# Fitting a nanobody to a CRM domain-containing protein

The target surface in question is a patch of helices and adjoining loops, where hydrophobic and aromatic side chains lie among charged ones. It belongs to a CRM domain-containing protein from Thermofilaceae, and the binder is a nanobody (VHH) of 122 residues.

Target sequence: MRGGSRLRKLLRLPQGFITARTTSQTMSSSVFQRKDVPVVNVGKKGLDEGVIEEINNILESRGIVKVKLLKNFRETYGLSPEEVAVIISQRLGAEILGVRGFVIAFRKRRAA

Starting nanobody: QVQLVESGGGLVQAGASLRLSCAASGSISSGIYKNMGWYRQAPGKQRELVAAINLGSGYTNYADSVKGRFTISRDRAKNMVYLQMNSLKPEDTAVYYCNFLEYVNYRLVHSWGQGTQVTVSS

This is the structural model for those sequences.
Amino acid sequence: MRGGSRLRKLLRLPQGFITARTTSQTMSSSVFQRKDVPVVNVGKKGLDEGVIEEINNILESRGIVKVKLLKNFRETYGLSPEEVAVIISQRLGAEILGVRGFVIAFRKRRAA
Amino acid sequence: QVQLVESGGGLVQAGASLRLSCAASGSISSGIYKNMGWYRQAPGKQRELVAAINLGSGYTNYADSVKGRFTISRDRAKNMVYLQMNSLKPEDTAVYYCNFLEYVNYRLVHSWGQGTQVTVSS
């Protein structure tokens, strides 16, 4: 099932759209297969300052991060992974690489 | 703080339509990311998302059980959100809650309405 049009619409706010630009789940899937990408788990505390700073520190040091939405986060807040991706991208200026299940991949935004 | 007032609930026959409305009012929000939407709770069940709309982008999100039957829309000028519910089924029977969600000061903050009953009889 393709969710590309929903993701494109959600991601049109101030940054590039991964699905609009890549058009292929293969590129999104490839980042999700990599074991060397650090993972930040997000639980019932939500997107608090500690979680946001951890994500930011990884983006600054490694250039790439995965964010996994735990069951208790999803039950507490009712947000889709696409919505969480927009929040984090807007807060940190990070580029969204894609969403697979309840895992979101981000890359450090490149200058011009 | 946002205050939410729902209207439009009622008792209808299976196959009928209803339109729910939610008016949002209250203090100025400085938050990043603002959503309005509808959740529902049937007796003995947990509250579940029905539909949501992002107030900036207009992106919509629907529960699978209502796709193709329900439509969320908004009037930006009036801070109103609507849920058009078509082809209602008995399993749609629930209390429907309007919801406002924002991200402010590193916190996801929900505001809830009081709820409106929707009952669908066969």
């Amino acid at each position: 099932m393709r969710g590309g049009s929903r993701l494109r619409k959600l991601l049109r706010l101030p940054q590039g759209f991964i699905t609009a630009r890549t058009t292929s789940q293969t590129m999104s899937s490839s980042v999700f297969q990599r074991k060397d990408v650090p993972v930040v788990n997000v639980g019932k505390k939500g997107l608090d300052e500690g979680v946001i700073e951890e994500i930011n520190n990884i983006l600054e040091s490694r250039g790439i991060v995965k964010v996994k939405l735990l069951k208790n986060f999803r039950e507490t807040y009712g947000l889709s992974p696409e919505e969480v991706a927009v929040i984090i991208s807007q807060r940190l200026g990070a580029e969204i690489l894609g969403v697979r299940g309840f895992v979101i991949a981000f890359r450090k935004r490149r200058a011009a | 703080q946002v205050q939410l007032v729902e209207s439009g609930g009622g008792l209808v026959q299976a196959g009928a339509s209803l339109r729910l409305s939610c008016a949002a009012s209250g203090s100025i929000s400085s938050g990043i990311y603002k959503n309005m939407g509808w959740y529902r709770q049937a007796p003995g069940k947990q509250r579940e998302l029905v539909a949501a709309i992002n107030l900036g982008s207009g992106y919509t999100n629907y529960a699978d059980s209502v796709k193709g039957r329900f439509t969320i829309s908004r009037d930006r000028a009036k801070n109103m959100v609507y849920l058009q519910m078509n082809s209602l089924k008995p399993e749609d029977t629930a209390v429907y809650y309007c919801n406002f969600l924002e991200y402010v000061n590193y916190r996801l903050v929900h505001s809830w309405g009081q709820g409106t009953q929707v009952t669908v009889s066969s």

All structures and outcomes here are computed predictions, and none has been checked by experiment. Each round edits the running best, initially the starting nanobody, and is compared with it. Residues are numbered sequentially along each chain, not by an antibody scheme.

## CDR3 and position 35 of CDR1

Round 1. What happens when Asn35Asp adds a negative charge to CDR1 and Leu108Met puts a more flexible side chain in CDR3?

Result: The pair is expected to hurt. Neither this variant nor the starting nanobody has a reliable placement on the target, so contacts cannot explain the loss, and neither edit can be singled out.

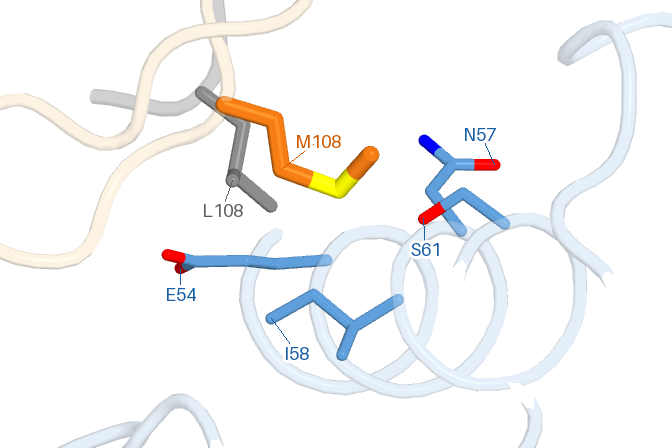
Leu108Met is overlaid near target Glu54, Asn57, Ile58 and Ser61, with the old side chain gray, the new one orange and target residues blue. Throughout, dashed lines are the polar contacts of just the one model drawn; the discussion ignores those that don't recur across predictions.

Round 2. What does Leu101Glu, which puts an acid in place of a hydrophobic CDR3 residue, do?

Result: Predicted binding is reduced. A charge may be unwelcome here, but the binding geometry is too uncertain to say what it would meet.

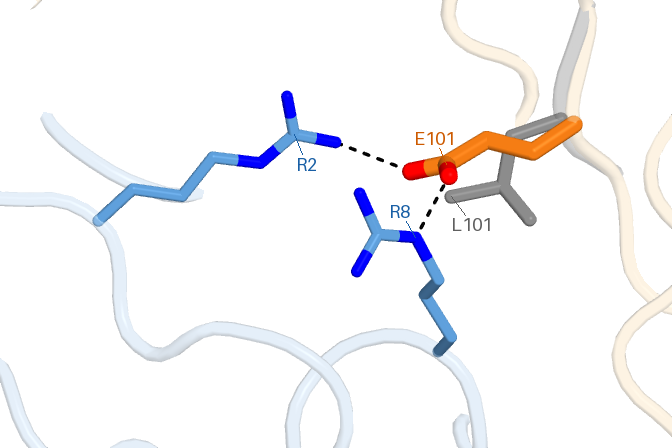
Leu101Glu is shown in an overlay with target Arg2 and Arg8.

Round 3. How does Leu101Val, a smaller hydrophobic option, compare?

Result: It ranks worse. Valine branches closer to the backbone and has less reach, which suggests that hydrophobic character alone is not enough. No dependable contacts are available to confirm this.

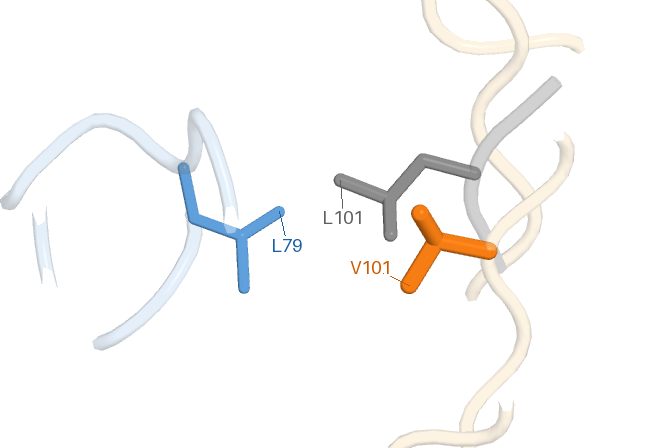
Leu101Val appears beside target Leu79.

Round 4. What about the larger, aromatic side chain of Leu101Phe?

Result: The edit is predicted to be deleterious. The placement remains unresolved, but losses with both a smaller and a larger hydrophobic residue suggest that shape matters.

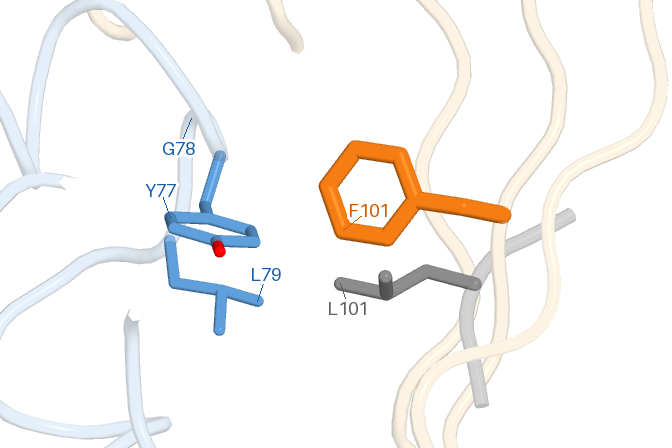
Leu101Phe is drawn with target Tyr77, Gly78 and Leu79.

Round 5. How does Leu101Gln, polar but uncharged, fare?

Result: This variant is expected to be a weaker binder, again without a trustworthy pose. A preference for leucine's combination of size, shape and hydrophobicity would fit all four substitutions. The binder keeps Leu101.

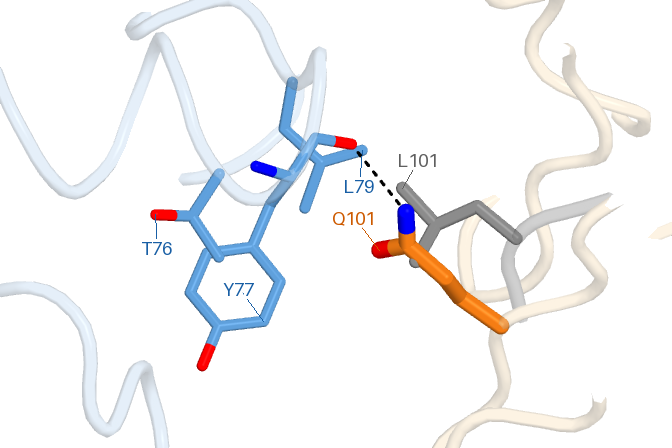
Leu101Gln is shown with target Thr76, Tyr77 and Leu79.

Round 6. Further along CDR3, what is the effect of His110Thr?

Result: Predicted binding is essentially unchanged. A small hydroxyl-bearing residue does about as well as histidine, so the ring may contribute little, though neither design docks convincingly. The edit is not carried forward.

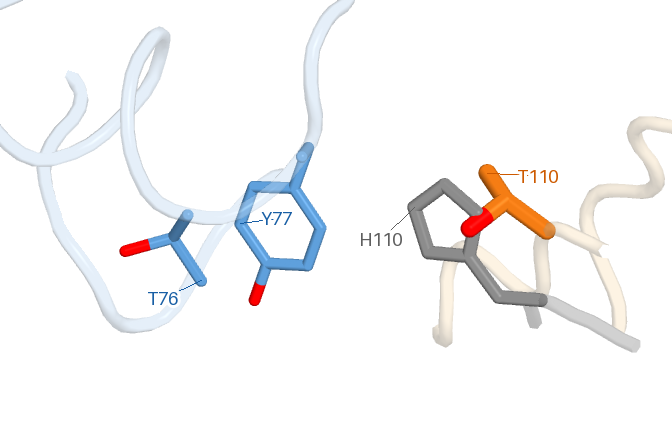
His110Thr appears with target Thr76 and Tyr77.

Round 7. What follows from Tyr103Leu, which makes an aromatic CDR3 residue aliphatic?

Result: The design ranks worse. Leucine lacks both the ring and the hydroxyl of tyrosine, and with no reliable contacts, either could account for the drop.

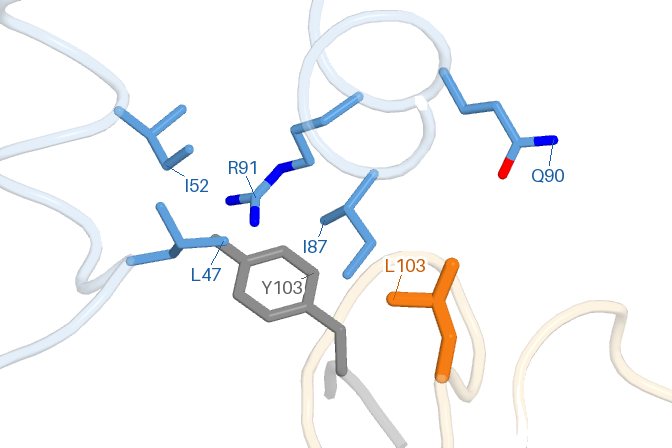
Tyr103Leu is drawn among target Leu47, Ile52, Ile87, Gln90 and Arg91.

Round 8. What if Tyr103Phe keeps the ring and removes the hydroxyl?

Result: This too is expected to hurt. The comparison points to a role for the hydroxyl, perhaps in a hydrogen bond, although these uncertain poses cannot identify a partner.

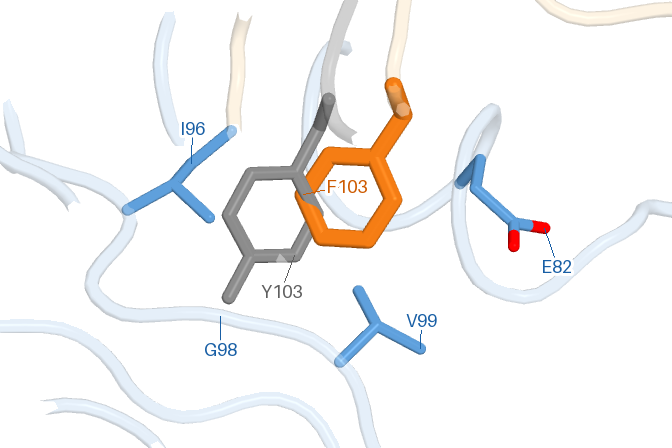
Tyr103Phe is overlaid near target Glu82, Ile96, Gly98 and Val99.

Round 9. How do Tyr103Met and Tyr106Glu, a flexible chain and an acid in place of two CDR3 rings, act together?

Result: The combination is predicted to be deleterious. That agrees with the other losses at position 103, but the edits are not separated and there is no settled interface to interpret. The starting nanobody remains the running best.

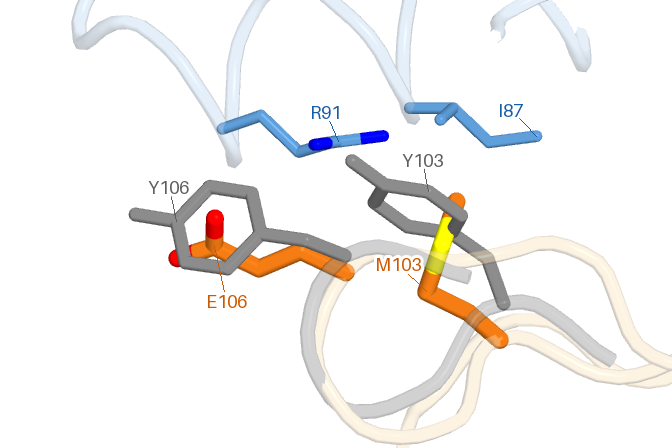
An overlay shows Tyr103Met and Tyr106Glu with target Ile87 and Arg91.

## CDR2, the end of CDR3 and the middle of CDR1

Round 10. What comes of Tyr59His, a smaller ring in CDR2, combined with His110Gln, a flexible amide in CDR3?

Result: Predicted binding is improved, and both edits enter the running best. The nanobody now has a placement clear enough to read. Its Gln110 rests against target Tyr77, while its His59 makes no consistent contact. An amide can lie against an aromatic ring, which makes Gln110 a plausible contributor, but the gain can only be assigned to the pair.

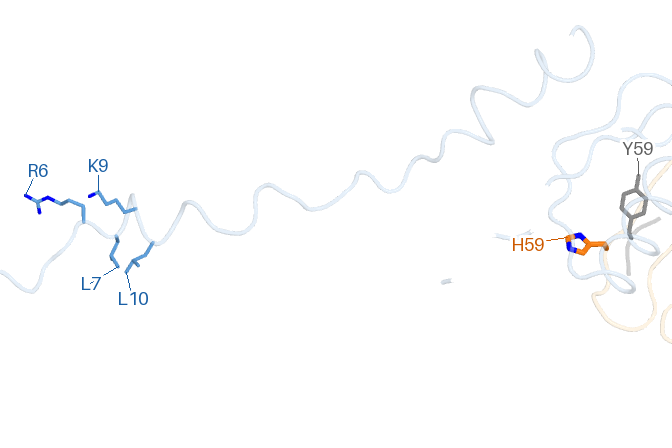
Tyr59His is shown with target Arg6, Leu7, Lys9 and Leu10.

Round 11. What does Ser30Asp, which adds a negative charge to CDR1, change?

Result: The edit is expected to help and is carried forward. Neither the serine nor the aspartate touches the target steadily, so direct contacts do not explain the gain. An effect on loop shape or overall charge is possible.

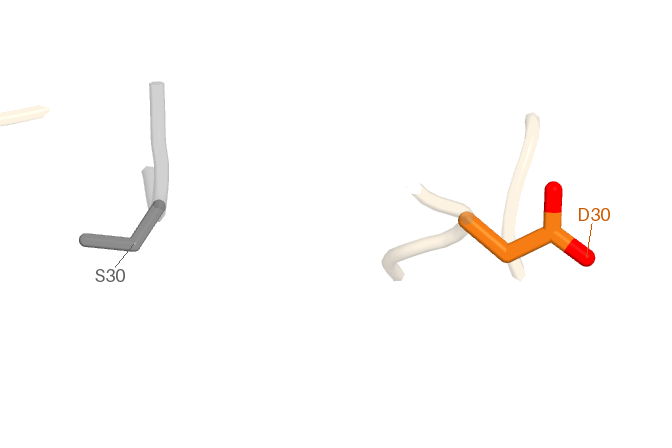
Ser30Asp is shown in an overlay, with no target residue close enough to draw.

Round 12. How does Tyr33Val, a compact branched residue in place of a CDR1 ring, fare?

Result: It ranks better and becomes the running best. Valine packs against target Ile87, as the tyrosine does before the edit. The new contacts arise elsewhere: binder Ile32 now also meets target Ile87, and binder His59 settles against target Ser80. The smaller side chain may preserve the hydrophobic contact while letting CDR1 and CDR2 sit closer.

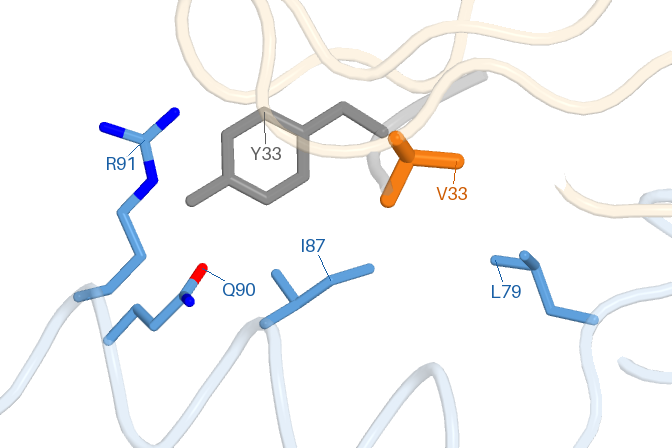
Tyr33Val is drawn with target Leu79, Ile87, Gln90 and Arg91.

## Contacts along the target's helices and the Gly78 loop

Round 13. What happens in CDR3 when Tyr106Gly removes a side chain and Gln110Arg adds a positive charge?

Result: Predicted binding is greatly reduced. In the running best, binder Tyr106 lies across target Asp48, Glu49 and Ile52, whereas glycine only grazes target Arg91. Binder Gln110 hydrogen-bonds to the backbone of target Thr76 and leans on target Tyr77. Arginine keeps that bond but gives up the packing.

The whole nanobody also shifts. Its Ile32 trades target Ile87 for Val86, and its Asn54 and Asn61 gain packing against target Glu83 and Gly78, respectively. Hydrogen bonds are lost from binder Tyr39 to the target Gly78 backbone and from binder His59 to target Ser80. Removing a broad ring and loosening the loop could cause such a shift, though the arginine may share the blame.

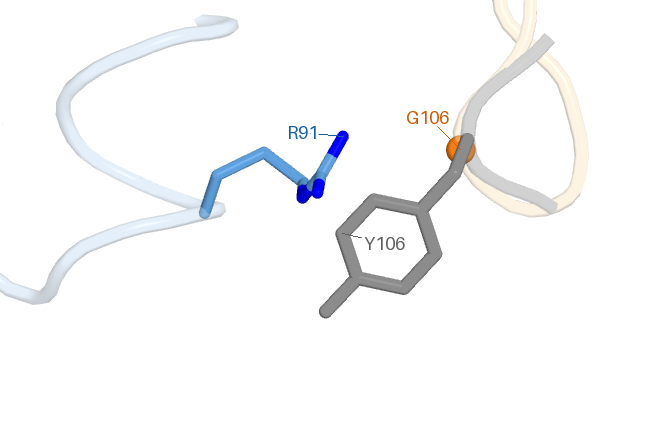
Tyr106Gly is overlaid near target Arg91.

Round 14. What is the effect of Asn35Arg in CDR1 together with His59Tyr, which restores the original CDR2 residue?

Result: The variant is expected to be a much weaker binder. Binder Asn35 hydrogen-bonds to target Glu83. Arginine instead forms a salt bridge with it, bonds to the target Gly78 backbone and touches target Leu79. At binder position 59, histidine hydrogen-bonds to target Ser80 and packs against it and Glu83, while tyrosine lies against target Leu10 and Glu83 without that bond.

Elsewhere, binder Ile32 leaves target Ile87, and the binder's framework residues Tyr39 and Leu49 lose their hold on target Gly78. The larger side chains may crowd this area, but this round alone cannot divide the effect between them.

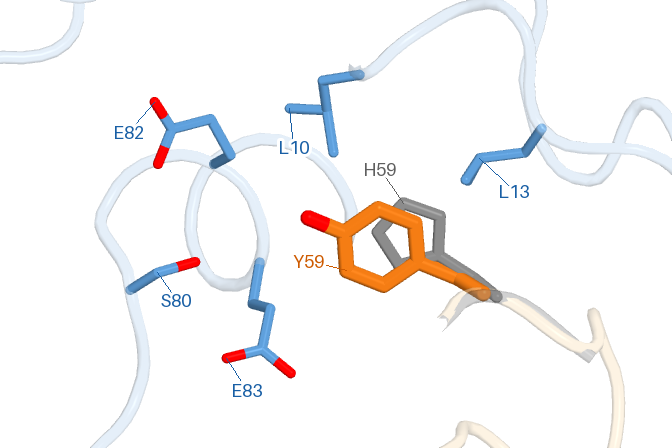
An overlay shows His59Tyr with target Leu10, Leu13, Ser80, Glu82 and Glu83.

Round 15. How do Ile32Val, which shortens a CDR1 side chain, and Gln110His, which restores the original CDR3 residue, compare with the running best?

Result: Together they rank worse. Both positions keep their partners: binder Val32 meets target Ile87 and Gln90, and binder His110 bonds to the target Thr76 backbone and rests on target Tyr77. Binder His59, however, no longer packs against target Ser80. The contacts explain little beyond a possible subtle change in fit, and either edit could be responsible.

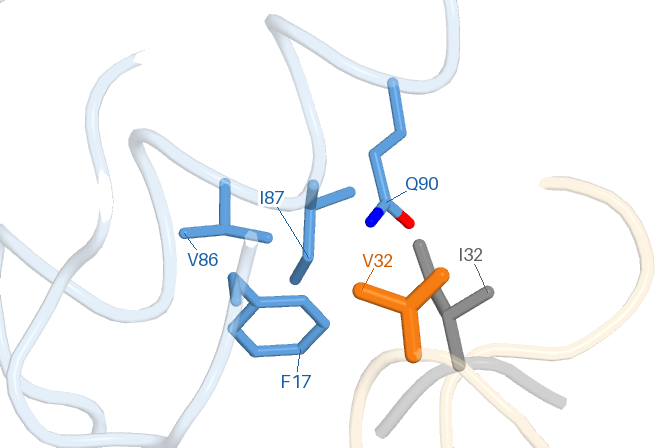
Ile32Val appears with target Phe17, Val86, Ile87 and Gln90.

Round 16. What does Asn35Arg do on its own?

Result: It is predicted to be strongly deleterious, so it needs no accompanying edit to cause a large loss. Arginine again replaces asparagine's hydrogen bond to target Glu83 with a salt bridge and reaches the target Gly78 backbone. Meanwhile, binder Tyr39 loses its bonds to the backbone of target Thr76 and Gly78, and binder Leu49 comes away from that glycine. The long side chain seems to displace framework contacts worth more than the new charge pair.

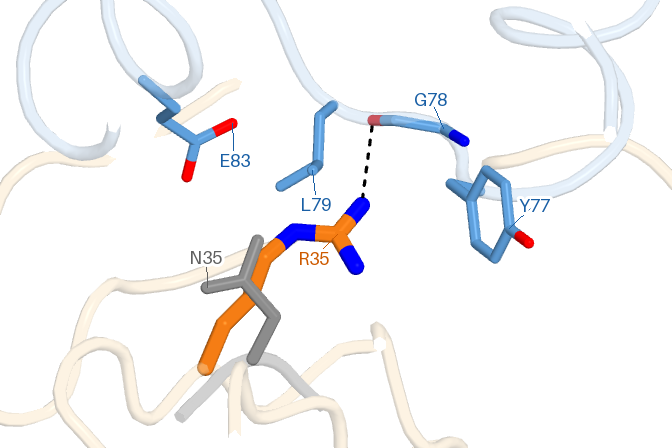
Asn35Arg is drawn with target Tyr77, Gly78, Leu79 and Glu83.

## The interface as a whole

The overall best is the design from round 12, carrying Ser30Asp, Tyr33Val, Tyr59His and His110Gln. It ranks far better than the starting nanobody, and its interface is predicted with moderate confidence.

Final nanobody: QVQLVESGGGLVQAGASLRLSCAASGSISDGIVKNMGWYRQAPGKQRELVAAINLGSGHTNYADSVKGRFTISRDRAKNMVYLQMNSLKPEDTAVYYCNFLEYVNYRLVQSWGQGTQVTVSS

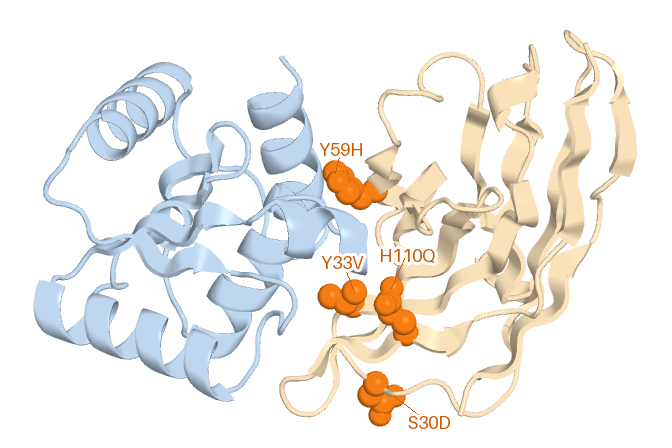
The whole final complex shows the target in pale blue and the binder in pale orange, with side chains that differ from the start as orange spheres.

In CDR3, the predictions favor hydrophobic and aromatic side chains of particular shapes. Binder Leu101 sits against target Tyr77 and Leu79, and binder Leu108 covers the same pair along with target Phe73. Binder Tyr103 packs against target Leu47, Ile87 and Arg91 and hydrogen-bonds to that leucine's backbone, which may explain why replacements without a hydroxyl rank worse. Binder Tyr106 spans target Asp48, Glu49 and Ile52, and binder Gln110 offers a neutral amide to target Thr76 and Tyr77.

In CDR1 and CDR2, they favor branched hydrophobic residues, Ile32 and Val33, against target Ile87, and modestly sized polar ones, Asn35 and His59, bonded to target Glu83 and Ser80, respectively. Binder Asp30 is favored without a clear partner. The target's backbone matters too: binder Tyr39 hydrogen-bonds to it at target Thr76, Tyr77 and Gly78, while binder Asn61 bonds to the same glycine and binder Leu49 packs against it.

The predictions argue against arginine at binder position 35 and against every replacement tried for binder Leu101 or Tyr103. They also favor keeping binder Ile32, His59, Tyr106, Leu108 and Gln110, though that evidence comes from paired edits. An added salt bridge is best avoided here if it costs the framework its contacts around target Gly78.